Engineer: How does a small helical binder cover an exposed hydrophobic patch while accommodating the polar and charged side chains in and around it? That is the problem posed by this site on a gamma-glutamylcyclotransferase family protein from Pseudovibrio.

The target sequence: MAVYFAYGRMMHPDEMETKCPGAKCLGPAFMDGYRFIITSEGTHSMVQAPGKRVHGVLWDLRIAHVTVVDSAEALFRRAQDKVLLPVRCGNITRNAIVYFGKTSRTGKPHAKAWDKIVPAAEHWKFPAQYIDELKKWGL

The starting minibinder, of 72 residues: QDKEIIKQFKELLDKMKKSSGDDGFFDETFYYFKKMDGEDREATLKIMRNIYEEFIEEEEEEEEEEEEEEEQ

Backbone model:
Amino acid sequence: MAVYFAYGRMMHPDEMETKCPGAKCLGPAFMDGYRFIITSEGTHSMVQAPGKRVHGVLWDLRIAHVTVVDSAEALFRRAQDKVLLPVRCGNITRNAIVYFGKTSRTGKPHAKAWDKIVPAAEHWKFPAQYIDELKKWGL
Amino acid sequence: QDKEIIKQFKELLDKMKKSSGDDGFFDETFYYFKKMDGEDREATLKIMRNIYEEFIEEEEEEEEEEEEEEEQ
């Protein structure tokens, strides 16, 4: 069992049920000190940014689920780092798997990398100002 | 039965490694797959095939878009 912080496409409940059936949602969560980006490769990541916050969702994964998430991250994001980091969920902090993209250069999103991010953020009722900032990446 | 599923997973994993640039994310994947129960193995193989097919479709779409831009 492993805890996973999804802050892009995998925040979407339909995407998680399709790729990781039976994964348990632990709830909306966030990481302080980071900001969301779309990289020059067209997929999501985050970078250190004092005073900023990235919102996402924590999932409790079985080993089969981690296998699938690793594969998707490798193929679609070409993720460079898989790191265990502290994530806030409610009043507690949990160590969770976090994936980072290959580059910190920013760019425009690819359609399939982007199409579910804002709908997922709305589903989880992230703060309105965070959702407004997310939407700017799709412009 | 289990041997065939494991063989098919190994073949799929090799294709994924070639397509991803082999960043090390797959180093432990085969080991963990063999530790799954049979139900999880079957489900995981099916899901990862679908992921790979989705990836190939996206690459084909990107190639078509590049050809159209060059023609313009």

Analyst: Binder Met16, Phe26, Ile51 and Phe55 cover a target helix bearing Ser71, Ala74, Leu75 and Phe76. Around them, binder Asp40, Glu54 and Glu58 pair with target Arg62, Lys19 and Lys112, respectively. All structures and outcomes here are computed, and none has been checked by experiment.

Engineer: Each design modifies the best so far, the parent. The first changes binder Tyr32 to Glu, Ile47 to Ala and Met48 to His. What happens?

Analyst: Originally, Tyr32 touches target Ile63, Ile47 meets target Lys19, Pro21 and Val68, and Met48 rests on target Thr67. The combination is predicted to be advantageous and becomes the parent. Glu32 meets target Thr67, Ala47 keeps only Val68, and His48 spans target Thr67, Val68 and Ser71, hydrogen bonding to the serine. A ring that both packs and satisfies a hydroxyl plausibly helps, though no substitution is isolated.

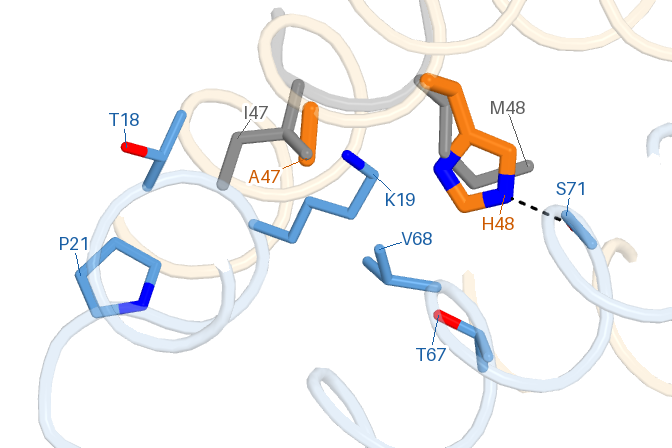
Met48 to His and Ile47 to Ala near target Thr67, Val68 and Ser71, with old side chains gray, new ones orange and target residues blue. Here and below, any dashes link polar atoms that lie close in one sampled model; a bond that most other predictions lack is treated as absent in the text.

Engineer: What about Met16 to Gln, Phe25 to Gln and Asn50 to Ile?

Analyst: Met16 lies against target Leu75, the loop residue Phe25 against target Asp70, Lys82 and Tyr99, and Asn50 grazes target Thr18. This design is predicted to be severely damaging. Gln16 adds a hydrogen bond to target Ser71 and Ile50 settles against Thr18, but Gln25 retains only Asp70. Losing the aromatic cover over Lys82 and Tyr99 may outweigh the gains.

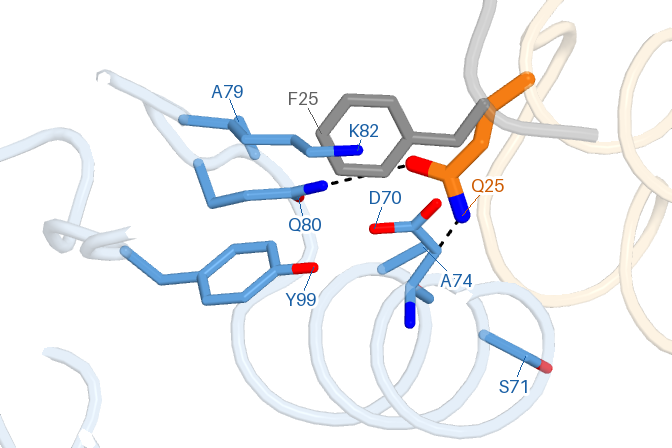
Phe25 to Gln beside target Asp70, Lys82 and Tyr99.

Engineer: And Leu13 to Tyr with Tyr52 to Glu?

Analyst: Leu13, in the first helix, only brushes target Ser71, as Tyr52 in the third does target Leu75. The pair is predicted to be strongly damaging. Neither replacement holds a steady contact, and binder Ile51 leaves target Lys19. These small losses hardly explain the result; the binder's own packing may suffer.

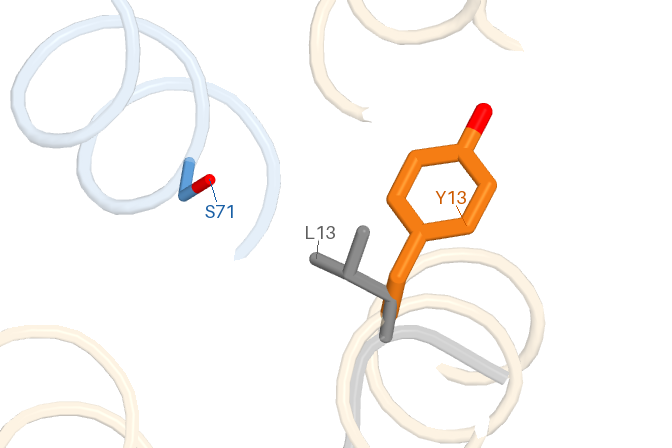
Leu13 to Tyr near target Ser71.

Engineer: How do Glu32 to Gln and His48 to Thr fare?

Analyst: Both parent residues touch target Thr67, and His48 also engages target Val68 and Ser71. Replacing them is predicted to be damaging. Gln32 has no stable partner, while Thr48 skims the surface without the hydrogen bond. Threonine is probably too short to stand in for histidine, although Gln32 may contribute.

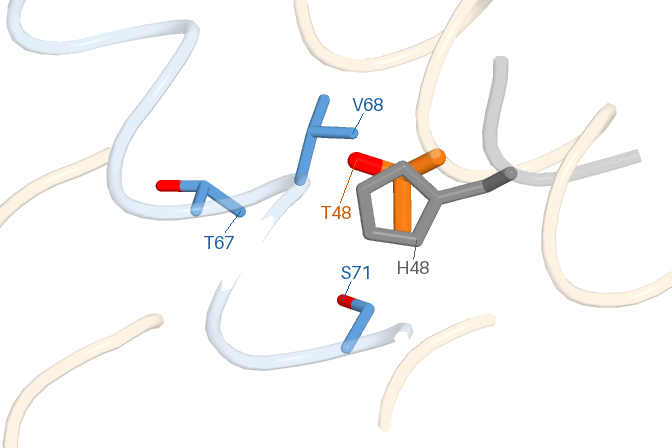
His48 to Thr facing target Thr67, Val68 and Ser71.

Engineer: What comes of Ile51 to Leu and Glu62 to Ile?

Analyst: Ile51 sits among target Lys19, Val68, Ala72 and Phe76, whereas binder Glu62 has no regular partner. The substitutions are predicted to be advantageous, and both carry forward. Leu51 trades Phe76 for target Ser71, and Ile62 leans on target His110. The gain could come from leucine's different branching, from extending nonpolar contact along the third helix, or both.

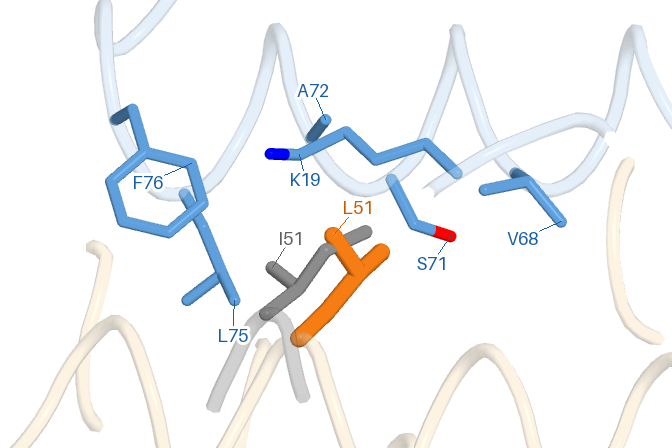
Ile51 to Leu among target Lys19, Val68, Ser71, Ala72 and Phe76.

Engineer: Consider Asp23 to Gly, Ala43 to Met and Phe55 to Tyr.

Analyst: Of these, only Phe55 steadily touches the target, at Leu75 and Phe76. The set is predicted to be tolerated, with no clear change, so the parent stays. Tyr55 keeps both partners, and Met43 reaches target Pro21 and Ala64. Extra contact apparently need not improve a design.

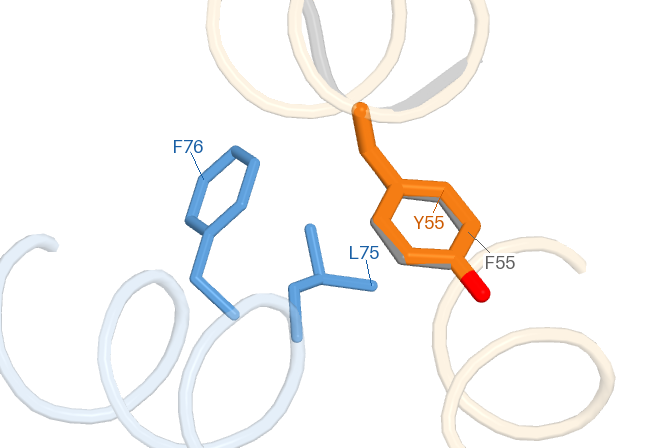
Phe55 to Tyr against target Leu75 and Phe76.

Engineer: What follows from Ser20 to Asp, Glu54 to Tyr and Glu65 to Asn?

Analyst: Ser20 lightly touches target Ala74 and Arg78. Glu54 forms a salt bridge with target Lys19 and lies against target Phe76, near the target's like-charged Glu15. Glu65 hydrogen bonds to the backbone of target Ala111. The design is predicted to be severely damaging, and the binder cannot be reliably placed. A charge beside the hydrophobic patch or lost polar partners could be responsible.

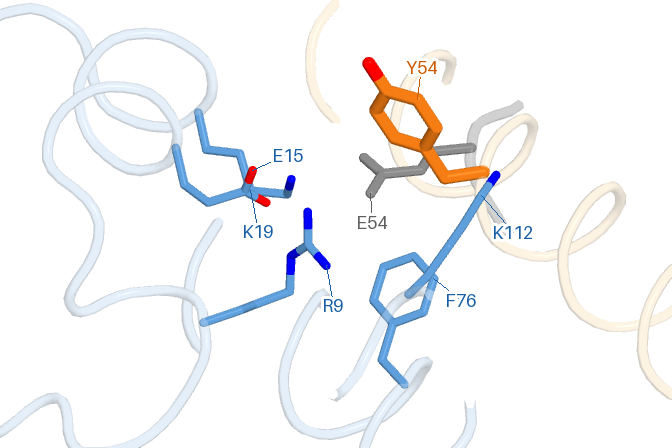
Glu54 to Tyr with target Arg9, Glu15, Lys19 and Phe76.

Engineer: And just Asp23 to Gly with Phe55 to Tyr?

Analyst: Asp23 sits in a loop without a firm target contact, while Phe55 covers target Leu75 and Phe76. This pair is predicted to be tolerated, leaving the parent in place. Tyr55 covers the same residues, suggesting that either aromatic ring serves.

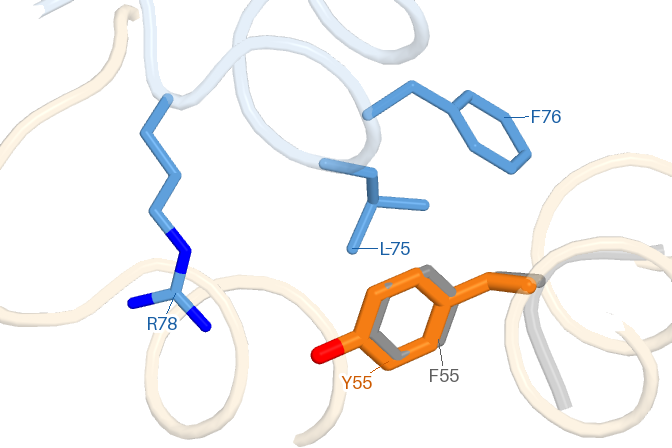
Phe55 to Tyr near target Leu75, Phe76 and Arg78.

Engineer: What about Gln1 to Gly with Ala43 to Met?

Analyst: Neither original residue consistently reaches the target. The changes are predicted to be tolerated but neutral, and are not kept. Met43 again finds target Pro21 and Ala64, while binder Phe25 loses target Ala79 and binder Leu51 loses target Val68. Gains and losses may cancel.

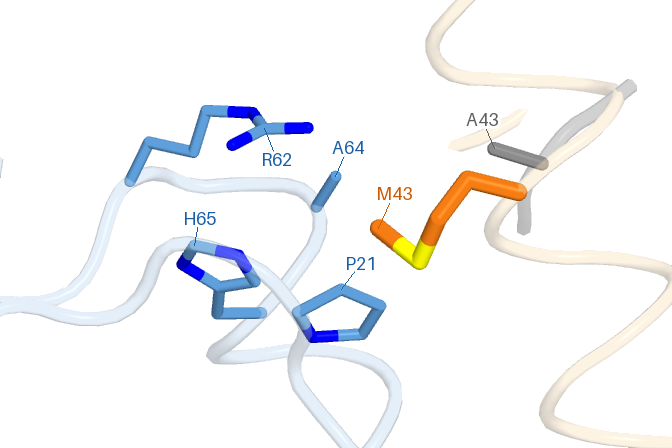
Ala43 to Met near target Pro21 and Ala64.

Engineer: Take Ala47 to Gly, His48 to Phe and Glu54 to Ile together.

Analyst: Ala47 touches target Val68, His48 bonds to target Ser71, and Glu54 pairs with target Lys19. Together the substitutions are predicted to be highly damaging, with no dependable bound arrangement. Glycine may loosen the helix, and neither phenylalanine nor isoleucine can supply those polar interactions, but the causes cannot be separated.

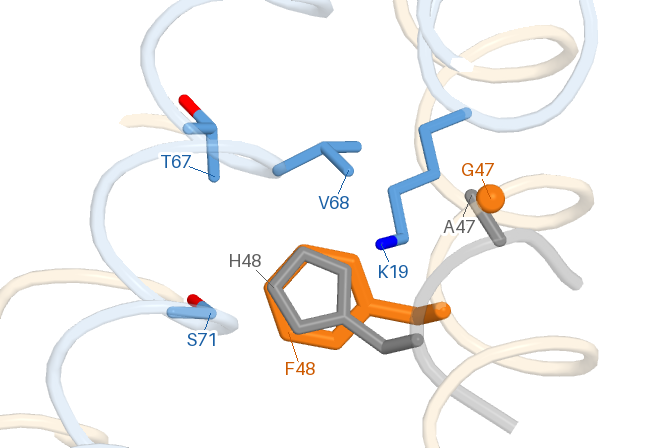
His48 to Phe and Ala47 to Gly with target Lys19, Thr67, Val68 and Ser71.

Engineer: How about Glu32 to Leu, Thr44 to Leu and His48 to Phe?

Analyst: In this parent, Glu32 meets target Ile63, Thr44 grazes target Ala64 and Thr67, and His48 spans target Thr67, Val68 and Ser71. The result is predicted to be damaging. The leucines add little contact, and Phe48 keeps histidine's neighbours without its hydrogen bond. Covering the serine hydroxyl with a nonpolar ring may be the cost.

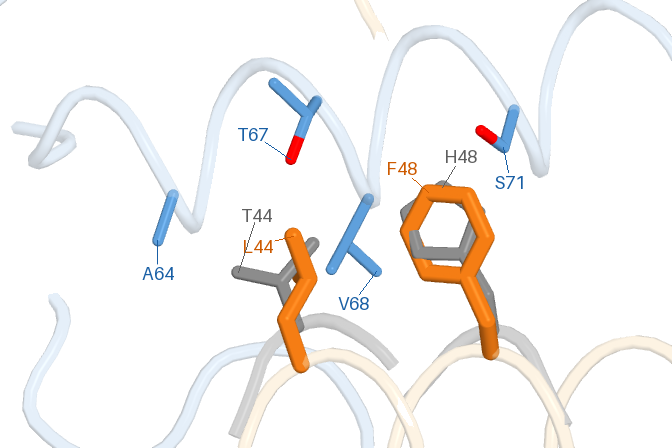
His48 to Phe and Thr44 to Leu along target Ala64, Thr67, Val68 and Ser71.

Engineer: What do Ser20 to Val and Phe55 to Tyr do?

Analyst: Ser20 makes only glancing contact with target Ala74 and Arg78, and Phe55 rests on target Leu75 and Phe76. This pair is predicted to be advantageous and gives the new parent. Val20 nestles against Leu75 and Arg78, while Tyr55 keeps the ring's contacts. Salt bridges also appear from binder Glu54 and Glu58 to target Arg9, and from binder Glu69 to target Lys108. Since earlier designs with Tyr55 are neutral, valine's added nonpolar surface is the likelier cause.

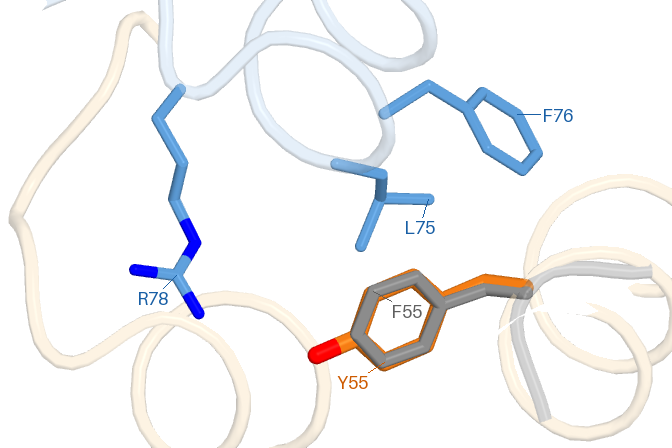
Phe55 to Tyr beside target Leu75, Phe76 and Arg78.

Engineer: And Phe26 to Leu with Asp40 to Glu?

Analyst: Phe26, in the second helix, covers target Ser71 and Ala74, and Asp40 pairs with target Arg62. Changing both is predicted to be damaging. Leu26 keeps the same neighbours, while Glu40 loses the salt bridge and merely brushes target Ala64. The bridges to target Arg9 also disappear. Leucine may cover these small residues less fully than a broad ring, though this design cannot assign blame.

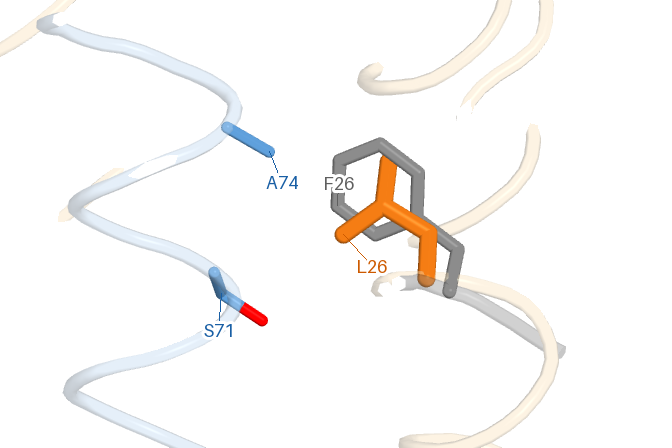
Phe26 to Leu over target Ser71 and Ala74.

Engineer: What happens with Met36 to Val and Tyr55 to Ile?

Analyst: Met36 reaches from a loop to target Ala64 and Thr67, and Tyr55 covers target Leu75 and Phe76. The design is predicted to be severely damaging, and no trustworthy placement emerges. Both replacements are shorter and branch near the backbone, so either might fail to span the gap.

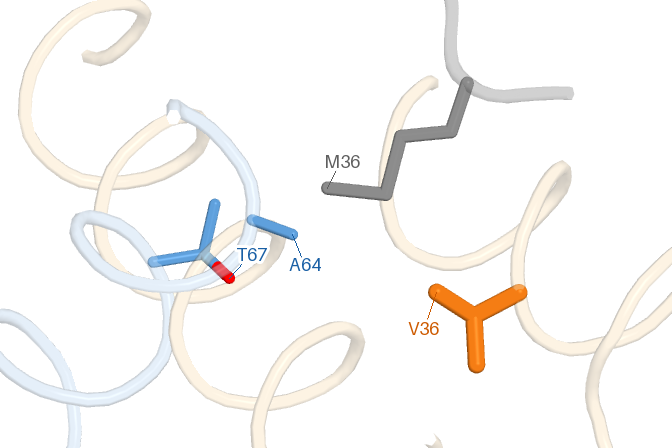
Met36 to Val near target Ala64 and Thr67, with the variant overlaid on the parent's pose.

Engineer: And Thr29 to Val with His48 to Phe?

Analyst: Both parent residues contact target Thr67, with His48 also engaging target Val68 and Ser71. These substitutions are predicted to be strongly damaging. Their neighbours persist, but the hydrogen bond vanishes, binder Val20 loses target Arg78, and binder Phe25 shifts from target Ala79 and Lys82 toward Ser71 and Ala74. Histidine may help align the interface, although it is never replaced alone.

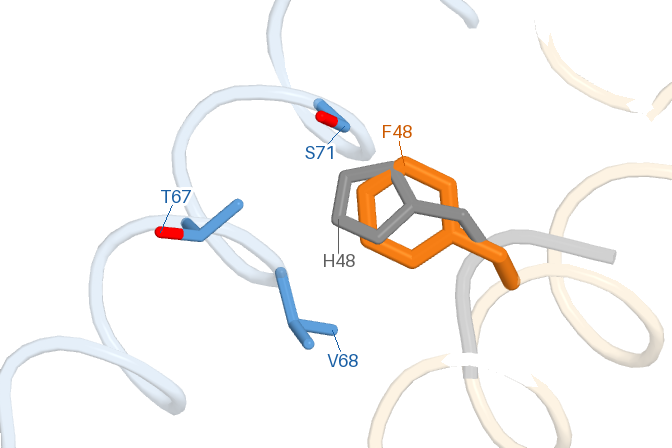
His48 to Phe facing target Thr67, Val68 and Ser71.

Engineer: How do Asp40 to Ser and Glu66 to Gln compare?

Analyst: Asp40 bridges to target Arg62, and Glu66 just reaches target His110. The pair is predicted to be tolerated, about level with the parent, which stays. Neither replacement holds a target contact, so the Arg62 salt bridge appears dispensable, perhaps because water readily solvates the arginine.

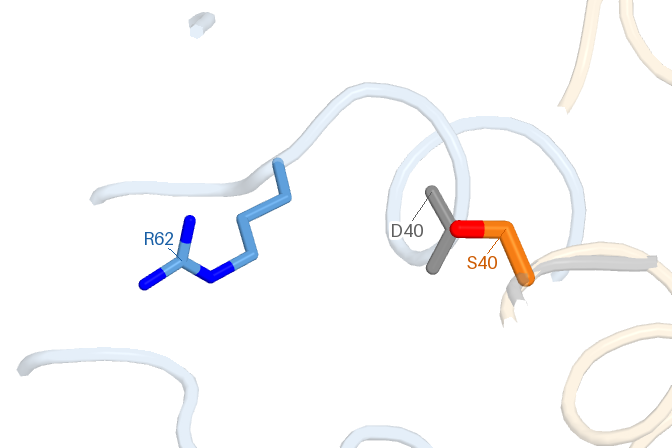
Asp40 to Ser near target Arg62.

Engineer: What about Asp22 to Leu and Glu54 to Gln?

Analyst: Asp22 grazes target Gln80. Glu54 pairs with target Arg9 and Lys19, beside the target's Phe76 and Glu15. This design is predicted to be tolerated, without a gain, and is not kept. Leu22 lies against target Arg78 and Gln80, while Gln54 hydrogen bonds to Lys19 and retains Phe76. An amide may suffice because it preserves a polar link while easing repulsion from Glu15.

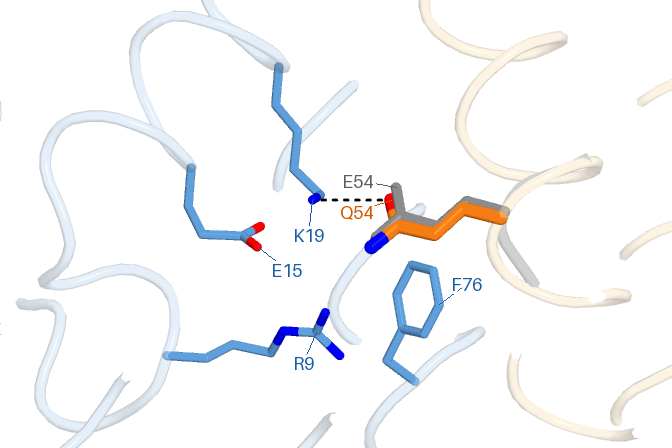
Glu54 to Gln among target Arg9, Glu15, Lys19 and Phe76.

Engineer: And Phe26 to Leu with Asp40 to Ile?

Analyst: The parent's Phe26 lies over target Ser71 and Ala74, with Asp40 paired to target Arg62. The combination is predicted to be damaging. Leu26 keeps both neighbours, Ile40 skims target Ala64, and binder His48 loses its packing against Ser71. Because serine is tolerated at binder position 40, suspicion falls on Leu26, which features in two poorer designs.

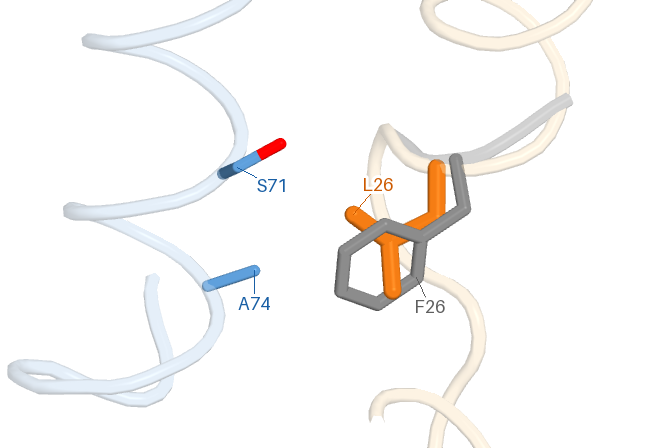
Phe26 to Leu beside target Ser71 and Ala74.

Engineer: Which design is best overall?

Analyst: It is the one carrying Ser20 to Val, Tyr32 to Glu, Ile47 to Ala, Met48 to His, Ile51 to Leu, Phe55 to Tyr and Glu62 to Ile. Its interface is confidently modelled and predicted to be far better than the starting one.

Its sequence: QDKEIIKQFKELLDKMKKSVGDDGFFDETFYEFKKMDGEDREATLKAHRNLYEEYIEEEEEIEEEEEEEEEQ

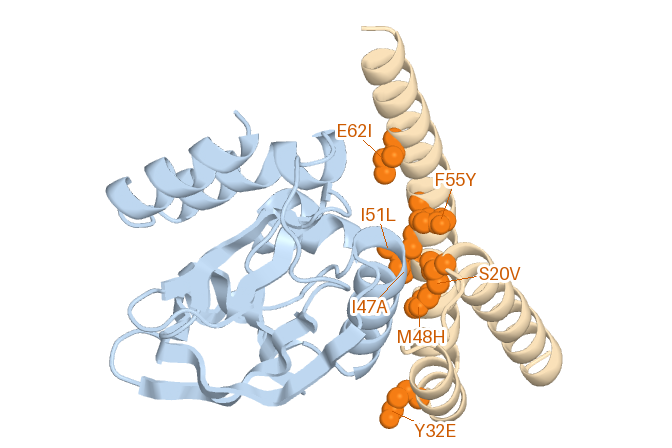
The final complex, with the target pale blue, the binder pale orange and side chains that differ from the start as orange spheres.

Engineer: So what does this target want from a binder?

Analyst: The predictions favor hydrophobic cover around a hydrogen bond from binder His48 to target Ser71. They favor aromatic rings at binder positions 25, 26 and 55, over target Tyr99, Ala74 and the Leu75 and Phe76 pair, respectively. Binder Met16, Val20, Met36, Leu51 and Ile62 extend the nonpolar surface. Binder position 54 suits glutamate or glutamine facing target Lys19, while the salt bridge from position 40 seems optional.

Because substitutions come in groups, these preferences are inferences. The predictions argue against shrinking those rings, replacing His48 with phenylalanine or threonine, putting an acid at binder position 20 or a hydrophobic side chain at 54, and assuming that residues with little target contact, such as binder Leu13 and Tyr52, are free to change.